# Editing a nanobody against an ester cyclase

The surface this nanobody covers on an ester cyclase from *Streptacidiphilus pinicola* has two distinct parts. A set of strands offers mostly hydrophobic side chains, while a neighboring helical stretch presents a tryptophan and positively charged arginines.

Target sequence: MGRGRPLTVEPLRTAVRDGLWRANPDLHMDVEWIAAHGDRVSAWCYGSGTHSATWVLPPSVGGFAGQALAPTGRRWRSACAVTYRIADGRIVDVWGIWDWLDLLSQVGVVTIGPSA

Starting nanobody: EVQLVESGGGLVQPGGSLRLSCTASGMSSDLSSMGWYRQAPGNQRELAATIILEIIIRYADSVKGRFTISRDKNTVYLQMNSLKPEDTAVYYCHLRIYFGPDDSEDYWGQGTQVTVSS

Computed backbone of the complex, before any changes:
């Protein structure tokens, strides 16, 4: 997902298909609410999955961008907000913000402050 | 795996009503579009009605005002009222799951026959 900016087709396909779905093949996206305005649709979602394969992190993670995470086996559930732009009945743009701190903390990649 | 199960087709007189339903199983995402396409003999498959991303509803001009589409999670319904002989077709449930712009996977039901005749 992009950090509040639309992704082009190639980076988004890599981030979603080859990253998120590949690393979390049991991924499920729950929509909590969804609203439309003009040609845009926005949804508040929770994604959940089990980190069971190598995960190459997207640019939207910031400092971890491009890092390959070996499978942790940990289950996670994290919030995201996604906006789509619709043209001619098709999705032509996607923006997203994902709660990466929460997700990466759940899979054990991130801790806050000094370790013990 | 994704599977689509359709029901509700049949034979009806002009002016009558039918309600189609389609349930998807094995869906990996609620961020999807579900709808109905139809194909009359000798014609190409065409859109009848769809709900894009659970919220944006589109109808073919030929069915506006007579058909109503609705969706409850993984089940889509098509209420068809004031049916006309030209509505006779095989109606196919359609599911589209999105991965990004121009990156989607489409799934089709086996089709259910709707016949409108005296």
């Amino acid at each position: 997902m992009g950090r509040g900016r639309p992704l082009t087709v190639e980076p988004l396909r890599t981030a979603v298909r080859d990253g998120l779905w590949r690393a979390n093949p049991d991924l499920h996206m729950d929509v909590e609410w969804i609203a439309a305005h003009g040609d845009r649709v926005s949804a508040w979602c929770y994604g959940s999955g089990t980190h069971s394969a190598t995960w190459v992190l997207p640019p939207s993670v910031g400092g971890f961008a491009g890092q390959a995470l070996a499978p942790t086996g940990r289950r996670w559930r994290s919030a995201c907000a996604v906006t789509y732009r619709i043209a001619d009945g098709r999705i032509v743009d996607v923006w997203g913000i994902w709660d990466w701190l929460d997700l990466l903390s759940q899979v054990g990649v991130v801790t806050i402050g000094p370790s013990a | 795996e994704v599977q689509l199960v359709e029901s509700g087709g049949g034979l009806v007189q002009p002016g009558g009503s039918l309600r189609l339903s389609c349930t998807a199983s094995g869906m990996s995402s609620d961020l999807s579009s579900m709808g109905w396409y139809r194909q009359a003999p000798g014609n190409q498959r065409e859109l009848a009605a769809t709900i894009i991303l659970e919220i944006i509803i589109r109808y073919a001009d030929s069915v506006k005002g007579r058909f109503t589409i609705s969706r409850d999670k993984n089940t889509v319904y098509l209420q068809m009222n004031s049916l006309k002989p030209e509505d006779t077709a095989v109606y196919y449930c359609h599911l589209r799951i999105y991965f990004g712009p121009d990156d989607s996977e489409d799934y089709w039901g086996q089709g259910t026959q709707v016949t409108v005749s005296s």

Every structure and outcome here comes from computation rather than measurement. Each candidate is compared with the working design, the best one so far. Edits are always to the binder, and numbering runs sequentially along each chain, without an antibody scheme.

## 1. L31I and F99N

In the binder's CDR1 loop, L31 rests against target M29, V31, C45 and Y84. In CDR3, F99 meets target V16, R17 and W21. Together, L31I and F99N are expected to weaken binding.

The candidate has no reliable pose. Losing an aromatic ring and moving a side-chain branch could each spoil the packing, and their effects cannot be separated.

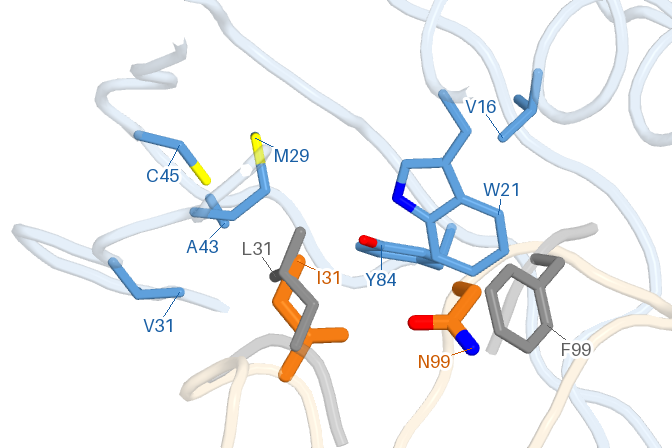
L31I and F99N, with old side chains in gray, new ones in orange, and target residues including V16, W21, M29 and Y84 in blue. Throughout, dashed lines are the polar contacts of just the one model drawn; some don't hold up in repeat predictions, and the text doesn't count them.

## 2. L53N

Binder L53, in CDR2, sits among target V41, Y84 and I91. Adding L53N to the binder should make binding weaker.

The model cannot place this candidate with confidence. Asparagine is close to leucine in size, but its polar amide is probably a poor fit for this oily patch.

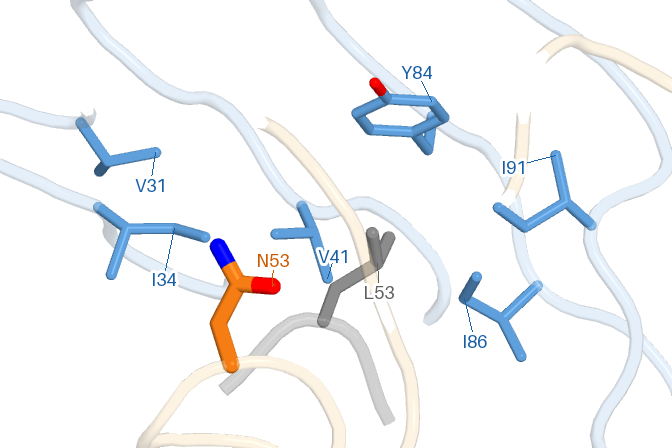
L53N laid onto the earlier pose, near target V41, Y84 and I91.

## 3. L53E and S104T

L53E changes the same leucine, while S104T alters a CDR3 serine that only grazes target R17. When both enter the working design, predicted binding is weakened.

No dependable pose emerges. Burying a charge among target V41, Y84 and I91 is a likely cost, though S104T may contribute.

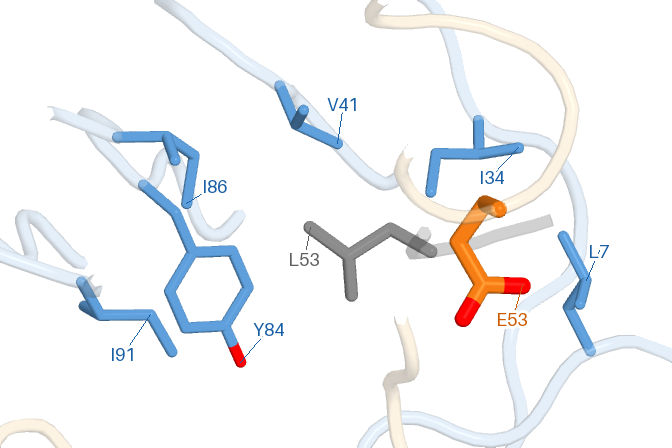
L53E with target I34, V41, Y84 and I91.

## 4. I55L

In CDR2, binder I55 lies against target A35, A36 and V41. I55L is expected to weaken binding.

The new contacts are too uncertain to read. Since the two residues are hydrophobic isomers, the difference may come from shape, or from the way isoleucine's branch restrains the backbone.

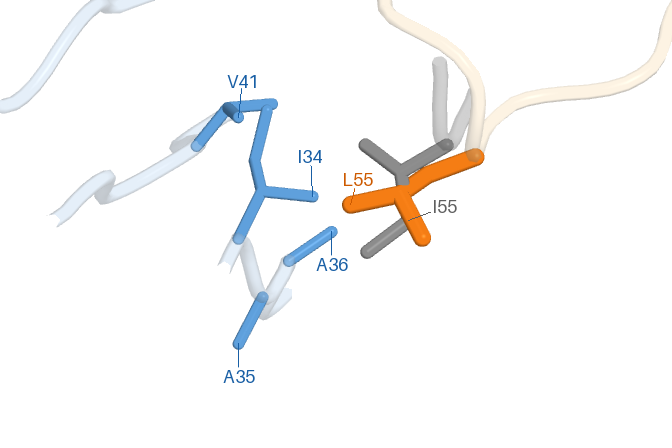
I55L beside target A35, A36 and V41.

## 5. D103N

Binder D103, in CDR3, forms salt bridges with target R13 and R17. Making the D103N edit should loosen binding.

There is no trustworthy pose to inspect. Asparagine keeps roughly the same shape without the charge, which suggests that a well-placed carboxylate matters beside these arginines.

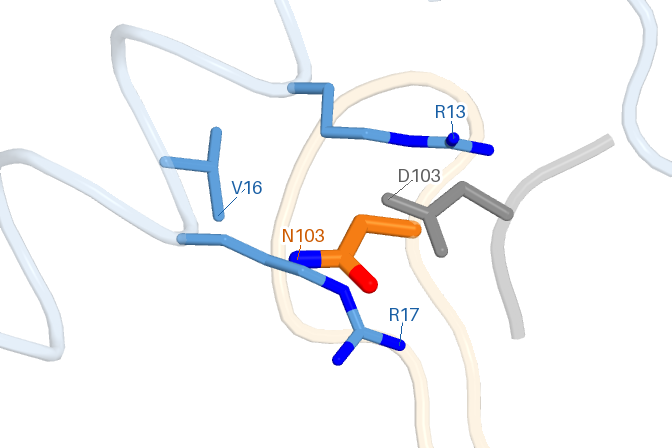
D103N laid onto the earlier pose, with target R13, V16 and R17.

## 6. R58K and P101V

Binder R58 touches target G89, and binder P101 contacts target L12, V92, D93 and V94. When R58K and P101V are introduced, predicted binding is essentially unchanged, and neither is kept.

V101 retains proline's partners and adds target V9 and I91, while binder Y98 gains a hydrogen bond to the backbone of target G89. However, K58 has no steady contact, and binder I56 loses target I86. The gains and losses may cancel.

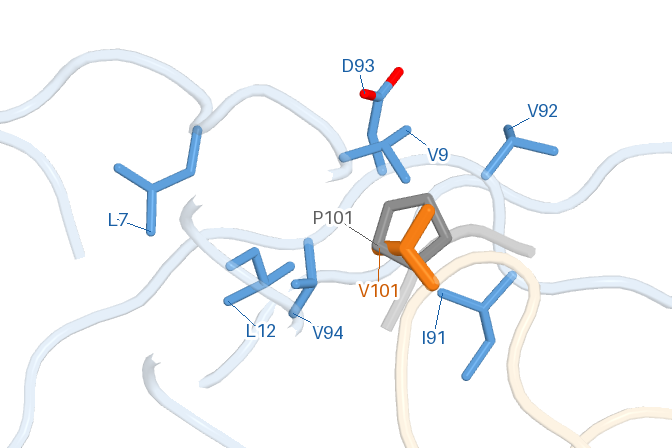
P101V among target V9, L12 and I91 through V94.

## 7. S29G and D103N

S29G removes a CDR1 side chain that brushes target H28 and M29, and D103N again changes the partner of target R13 and R17. The pair is expected to weaken binding.

The pose is unresolved. D103N was unfavorable alone, so it could account for this result, and glycine evidently does not rescue it.

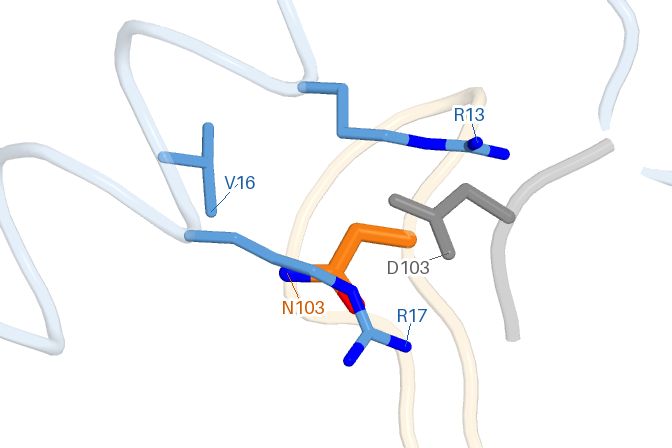
D103N overlaid on the earlier pose, beside target R13 and R17.

## 8. M27A and S28E

In CDR1, M27 lightly touches target H28, and S28 leans on target W21. Adding M27A and S28E should make binding weaker.

With no reliable placement, the cause is unclear. Glutamate may sit poorly against the tryptophan, or methionine may help support the loop.

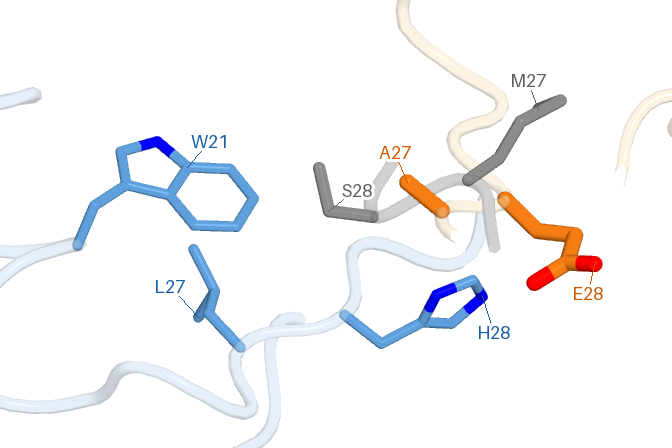
M27A and S28E laid onto the earlier pose, near target W21, L27 and H28.

## 9. S29G and Y98R

Binder S29 skims target H28 and M29, while binder Y98 rests on target I91. When S29G and Y98R are introduced, binding is predicted to weaken.

The model settles on no convincing pose. Trading a ring for a charge beside isoleucine could hurt, as could a more flexible CDR1.

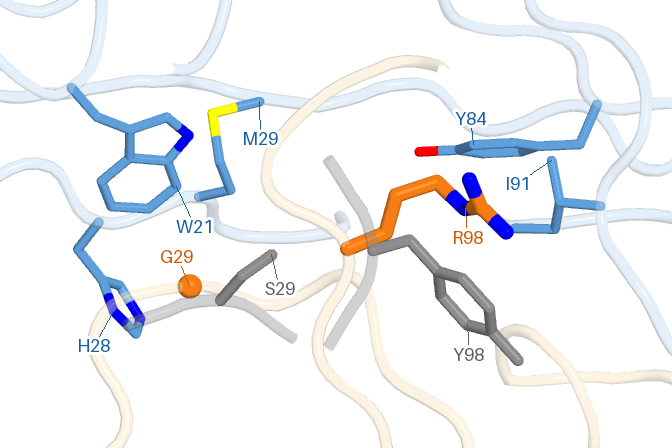
S29G and Y98R laid onto the earlier pose, with target H28, M29 and I91.

## 10. L53I

This candidate returns to the binder leucine nestled against target V41, Y84 and I91. L53I is expected to weaken binding, so the starting sequence remains the working design.

Its contacts cannot be assigned confidently. Polar, charged and now hydrophobic replacements have all fared worse, suggesting that leucine's shape matters along with its oiliness.

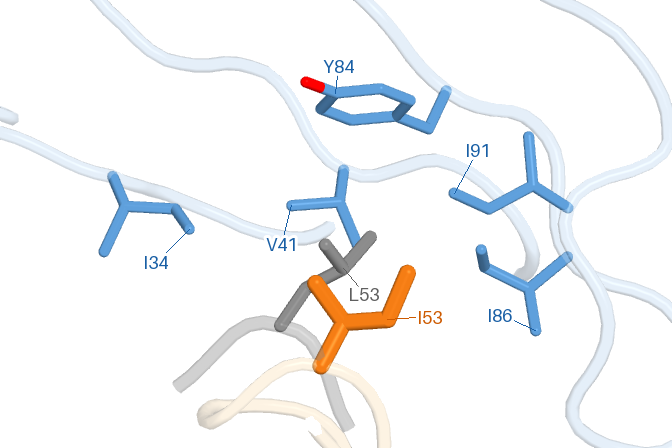
L53I near target V41, Y84, I86 and I91.

## 11. E54L

Binder E54, in CDR2, makes only glancing contact with target V31. Adding E54L should make binding tighter, and the edit joins the working design.

Leucine settles against target V31 and I34, nonpolar neighbors that probably suit it better than a carboxylate. That apparently outweighs the packing lost between binder I56 and target I86, and between binder D103 and target R17.

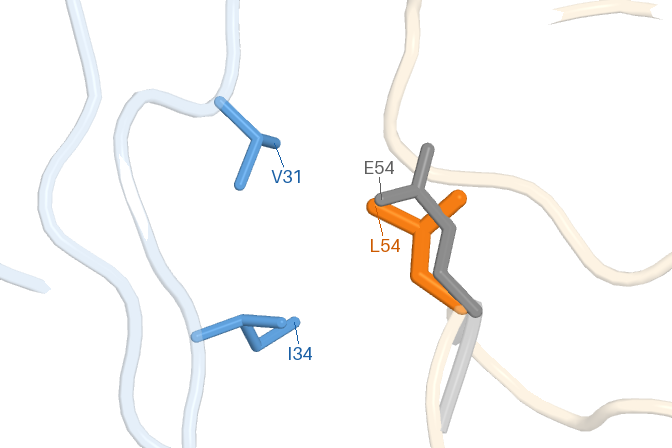
E54L beside target V31 and I34.

## 12. D30T and I52T

Binder D30 touches target M29 and V31 and hydrogen-bonds to their backbones, close to the like charge of the target's own D30. Binder I52 contacts target G89. When D30T and I52T are introduced, predicted binding is weakened.

T30 keeps only the packing against target V31, while T52 hydrogen-bonds to the backbone of target G89. Elsewhere, the binder gains contacts with target W21 and D88, but its L31 and L54 lose target V31 and I34, respectively. The lost hydrogen bonds and packing may cost more than removing the repulsion saves.

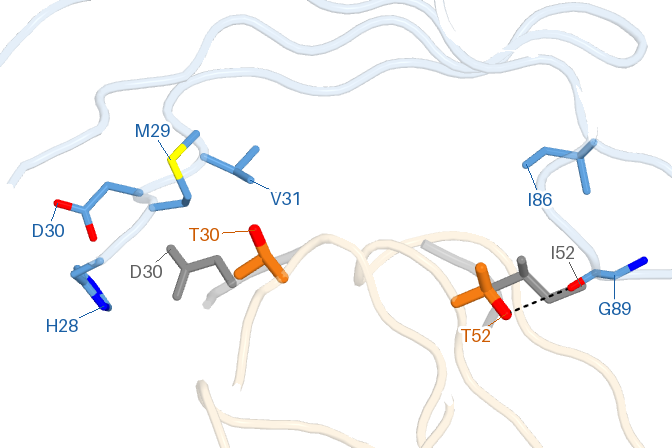
D30T and I52T with target M29, D30, V31 and G89.

## 13. S28F and G100Y

Binder S28 touches target W21, and its backbone hydrogen-bonds to target H28. In CDR3, G100 scarcely reaches target I91. S28F and G100Y are expected to improve binding, and both are carried forward.

The pose shifts. Y100 lies against target C80, G96, I97 and W98, hydrogen-bonding to the backbones of G96 and W98. F28 still meets target W21 and makes a backbone-to-backbone hydrogen bond with target M29, although binder D30 stops packing there. Tyrosine's reach into new surface is a plausible explanation, but neither edit is tested alone.

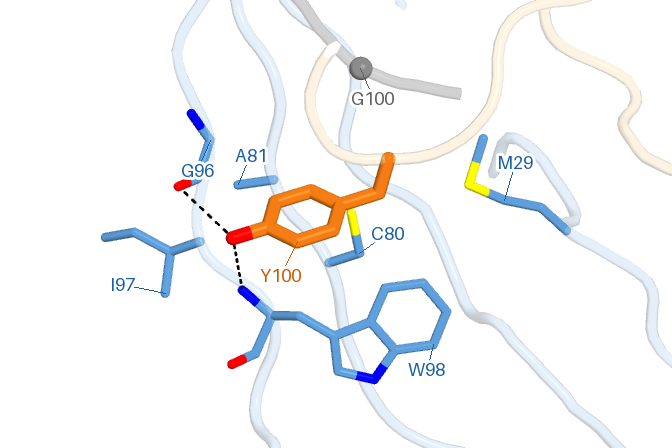
G100Y with the old binder laid onto the new pose, near target C80, G96, I97 and W98.

## 14. S33D and P101S

Binder S33 has no steady target contact, and P101 now only brushes target V82, Y84 and V94. Adding S33D and P101S should make binding tighter, and the working design takes both.

S101 touches target L12, while D33 still has no regular partner. Binder L31 trades target Y84 for C45, binder Y100 hydrogen-bonds to the backbone of target I97, and binder D103 gains packing against target R13. Binder I55 loses target I34. Replacing proline may let CDR3 settle differently, but these scattered changes do not establish a cause.

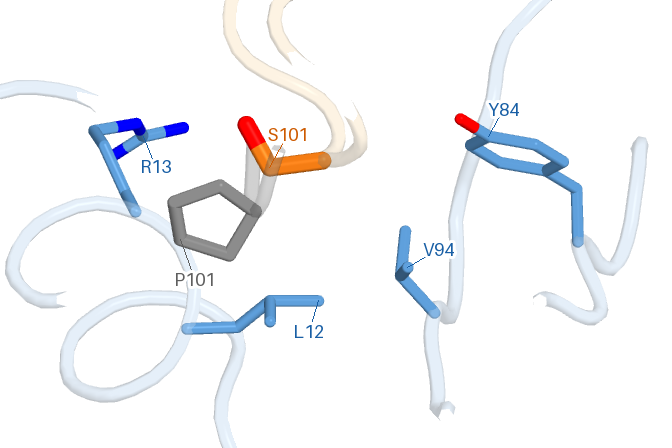
P101S with the old binder laid onto the new pose, near target L12, R13, Y84 and V94.

## 15. F99L

Binder F99 presses against target R17 and W21. When F99L is introduced, predicted binding is greatly weakened.

Leucine keeps the tryptophan contact but loses the arginine. A broad aromatic ring probably spans the two better, and it may offer a cation–π interaction that leucine cannot.

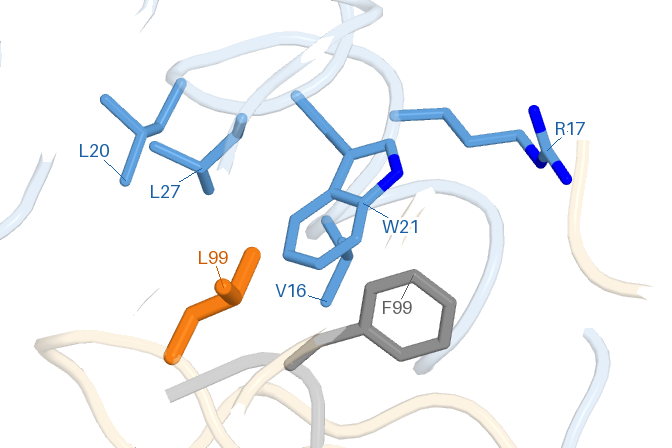
F99L among target V16, R17, L20 and W21.

## 16. S29T and D103E

Binder S29 now rests on target M29. Binder D103 contacts target R13 and R17, forming a salt bridge with the latter. S29T and D103E are expected to weaken binding.

T29 keeps its partner, but E103 leaves both arginines and merely grazes target V16. Binder Y100 gains target L20 while losing C80 and V82, and binder L53 loses target I91. Charge alone seems insufficient at position 103, where extra length may misplace the carboxylate, though S29T could share the blame.

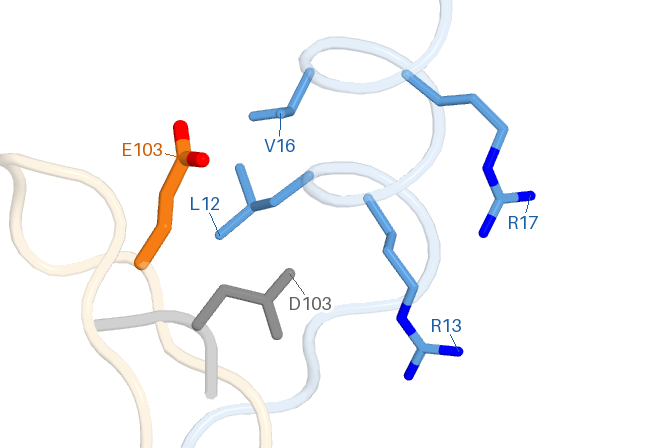
D103E with target L12, R13, V16 and R17.

## 17. L54S and Y98F

Binder L54 covers target V31 and I34, and binder Y98 sits against target I91. Adding L54S and Y98F should make binding much weaker.

F98 preserves its contact, whereas S54 has no steady partner. CDR1 also loses contacts with target H28, D30 and C45. Losing leucine's packing is the likelier cause, given the earlier gain from E54L alone, but the missing tyrosine hydroxyl may matter too.

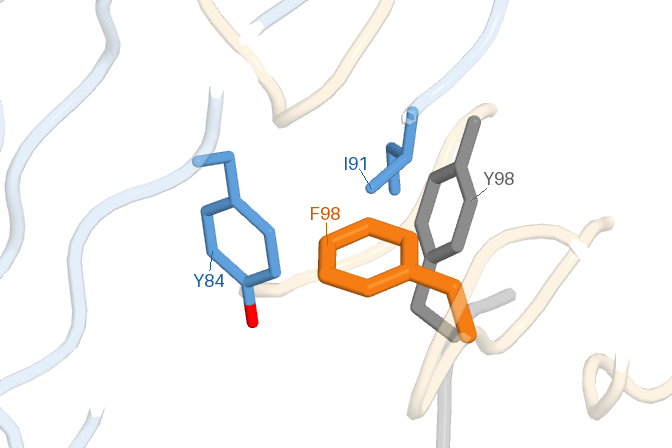
Y98F beside target Y84 and I91.

## What this target wants

The best design carries S28F, S33D, E54L, G100Y and P101S. It is predicted to bind far better than the start, with moderate confidence in the modelled interface.

Final nanobody: EVQLVESGGGLVQPGGSLRLSCTASGMFSDLSDMGWYRQAPGNQRELAATIILLIIIRYADSVKGRFTISRDKNTVYLQMNSLKPEDTAVYYCHLRIYFYSDDSEDYWGQGTQVTVSS

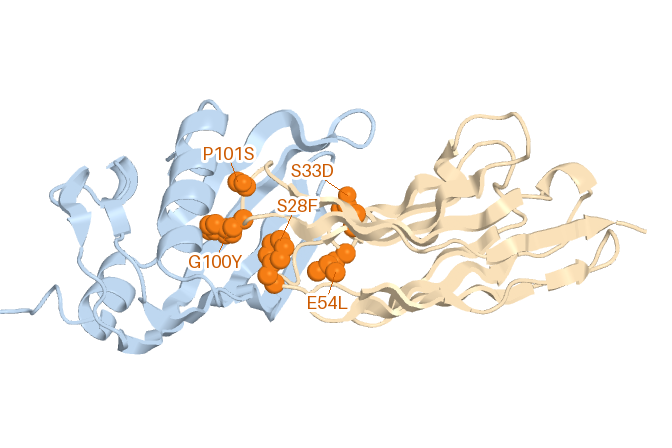
The final complex, with the target in pale blue, the binder in pale orange and side chains that differ from the start as orange spheres.

Along the strands, the predictions favor a hydrophobic CDR2 with particular shapes: L53 against target V41, Y84 and I91, L54 against target V31 and I34, and I55 against target A35, A36 and V41. In CDR1, they favor keeping the hydrogen bonds to the backbone of target M29 and V31.

In CDR3, they favor aromatic F99 against target R17 and W21, and short, acidic D103 beside the arginines. Binder D102 adds a modelled salt bridge to target R13. Binder Y100 reaches target V16, M29, C80, V82 and W98, although its predicted benefit is shared with S28F, just as that of P101S is shared with S33D.

The predictions argue against polar or charged residues at binder positions 53 and 54, removing the ring at 99, and neutralizing or probably lengthening the acid at 103. Even swapping leucine and isoleucine at 53 or 55 is expected to cost binding.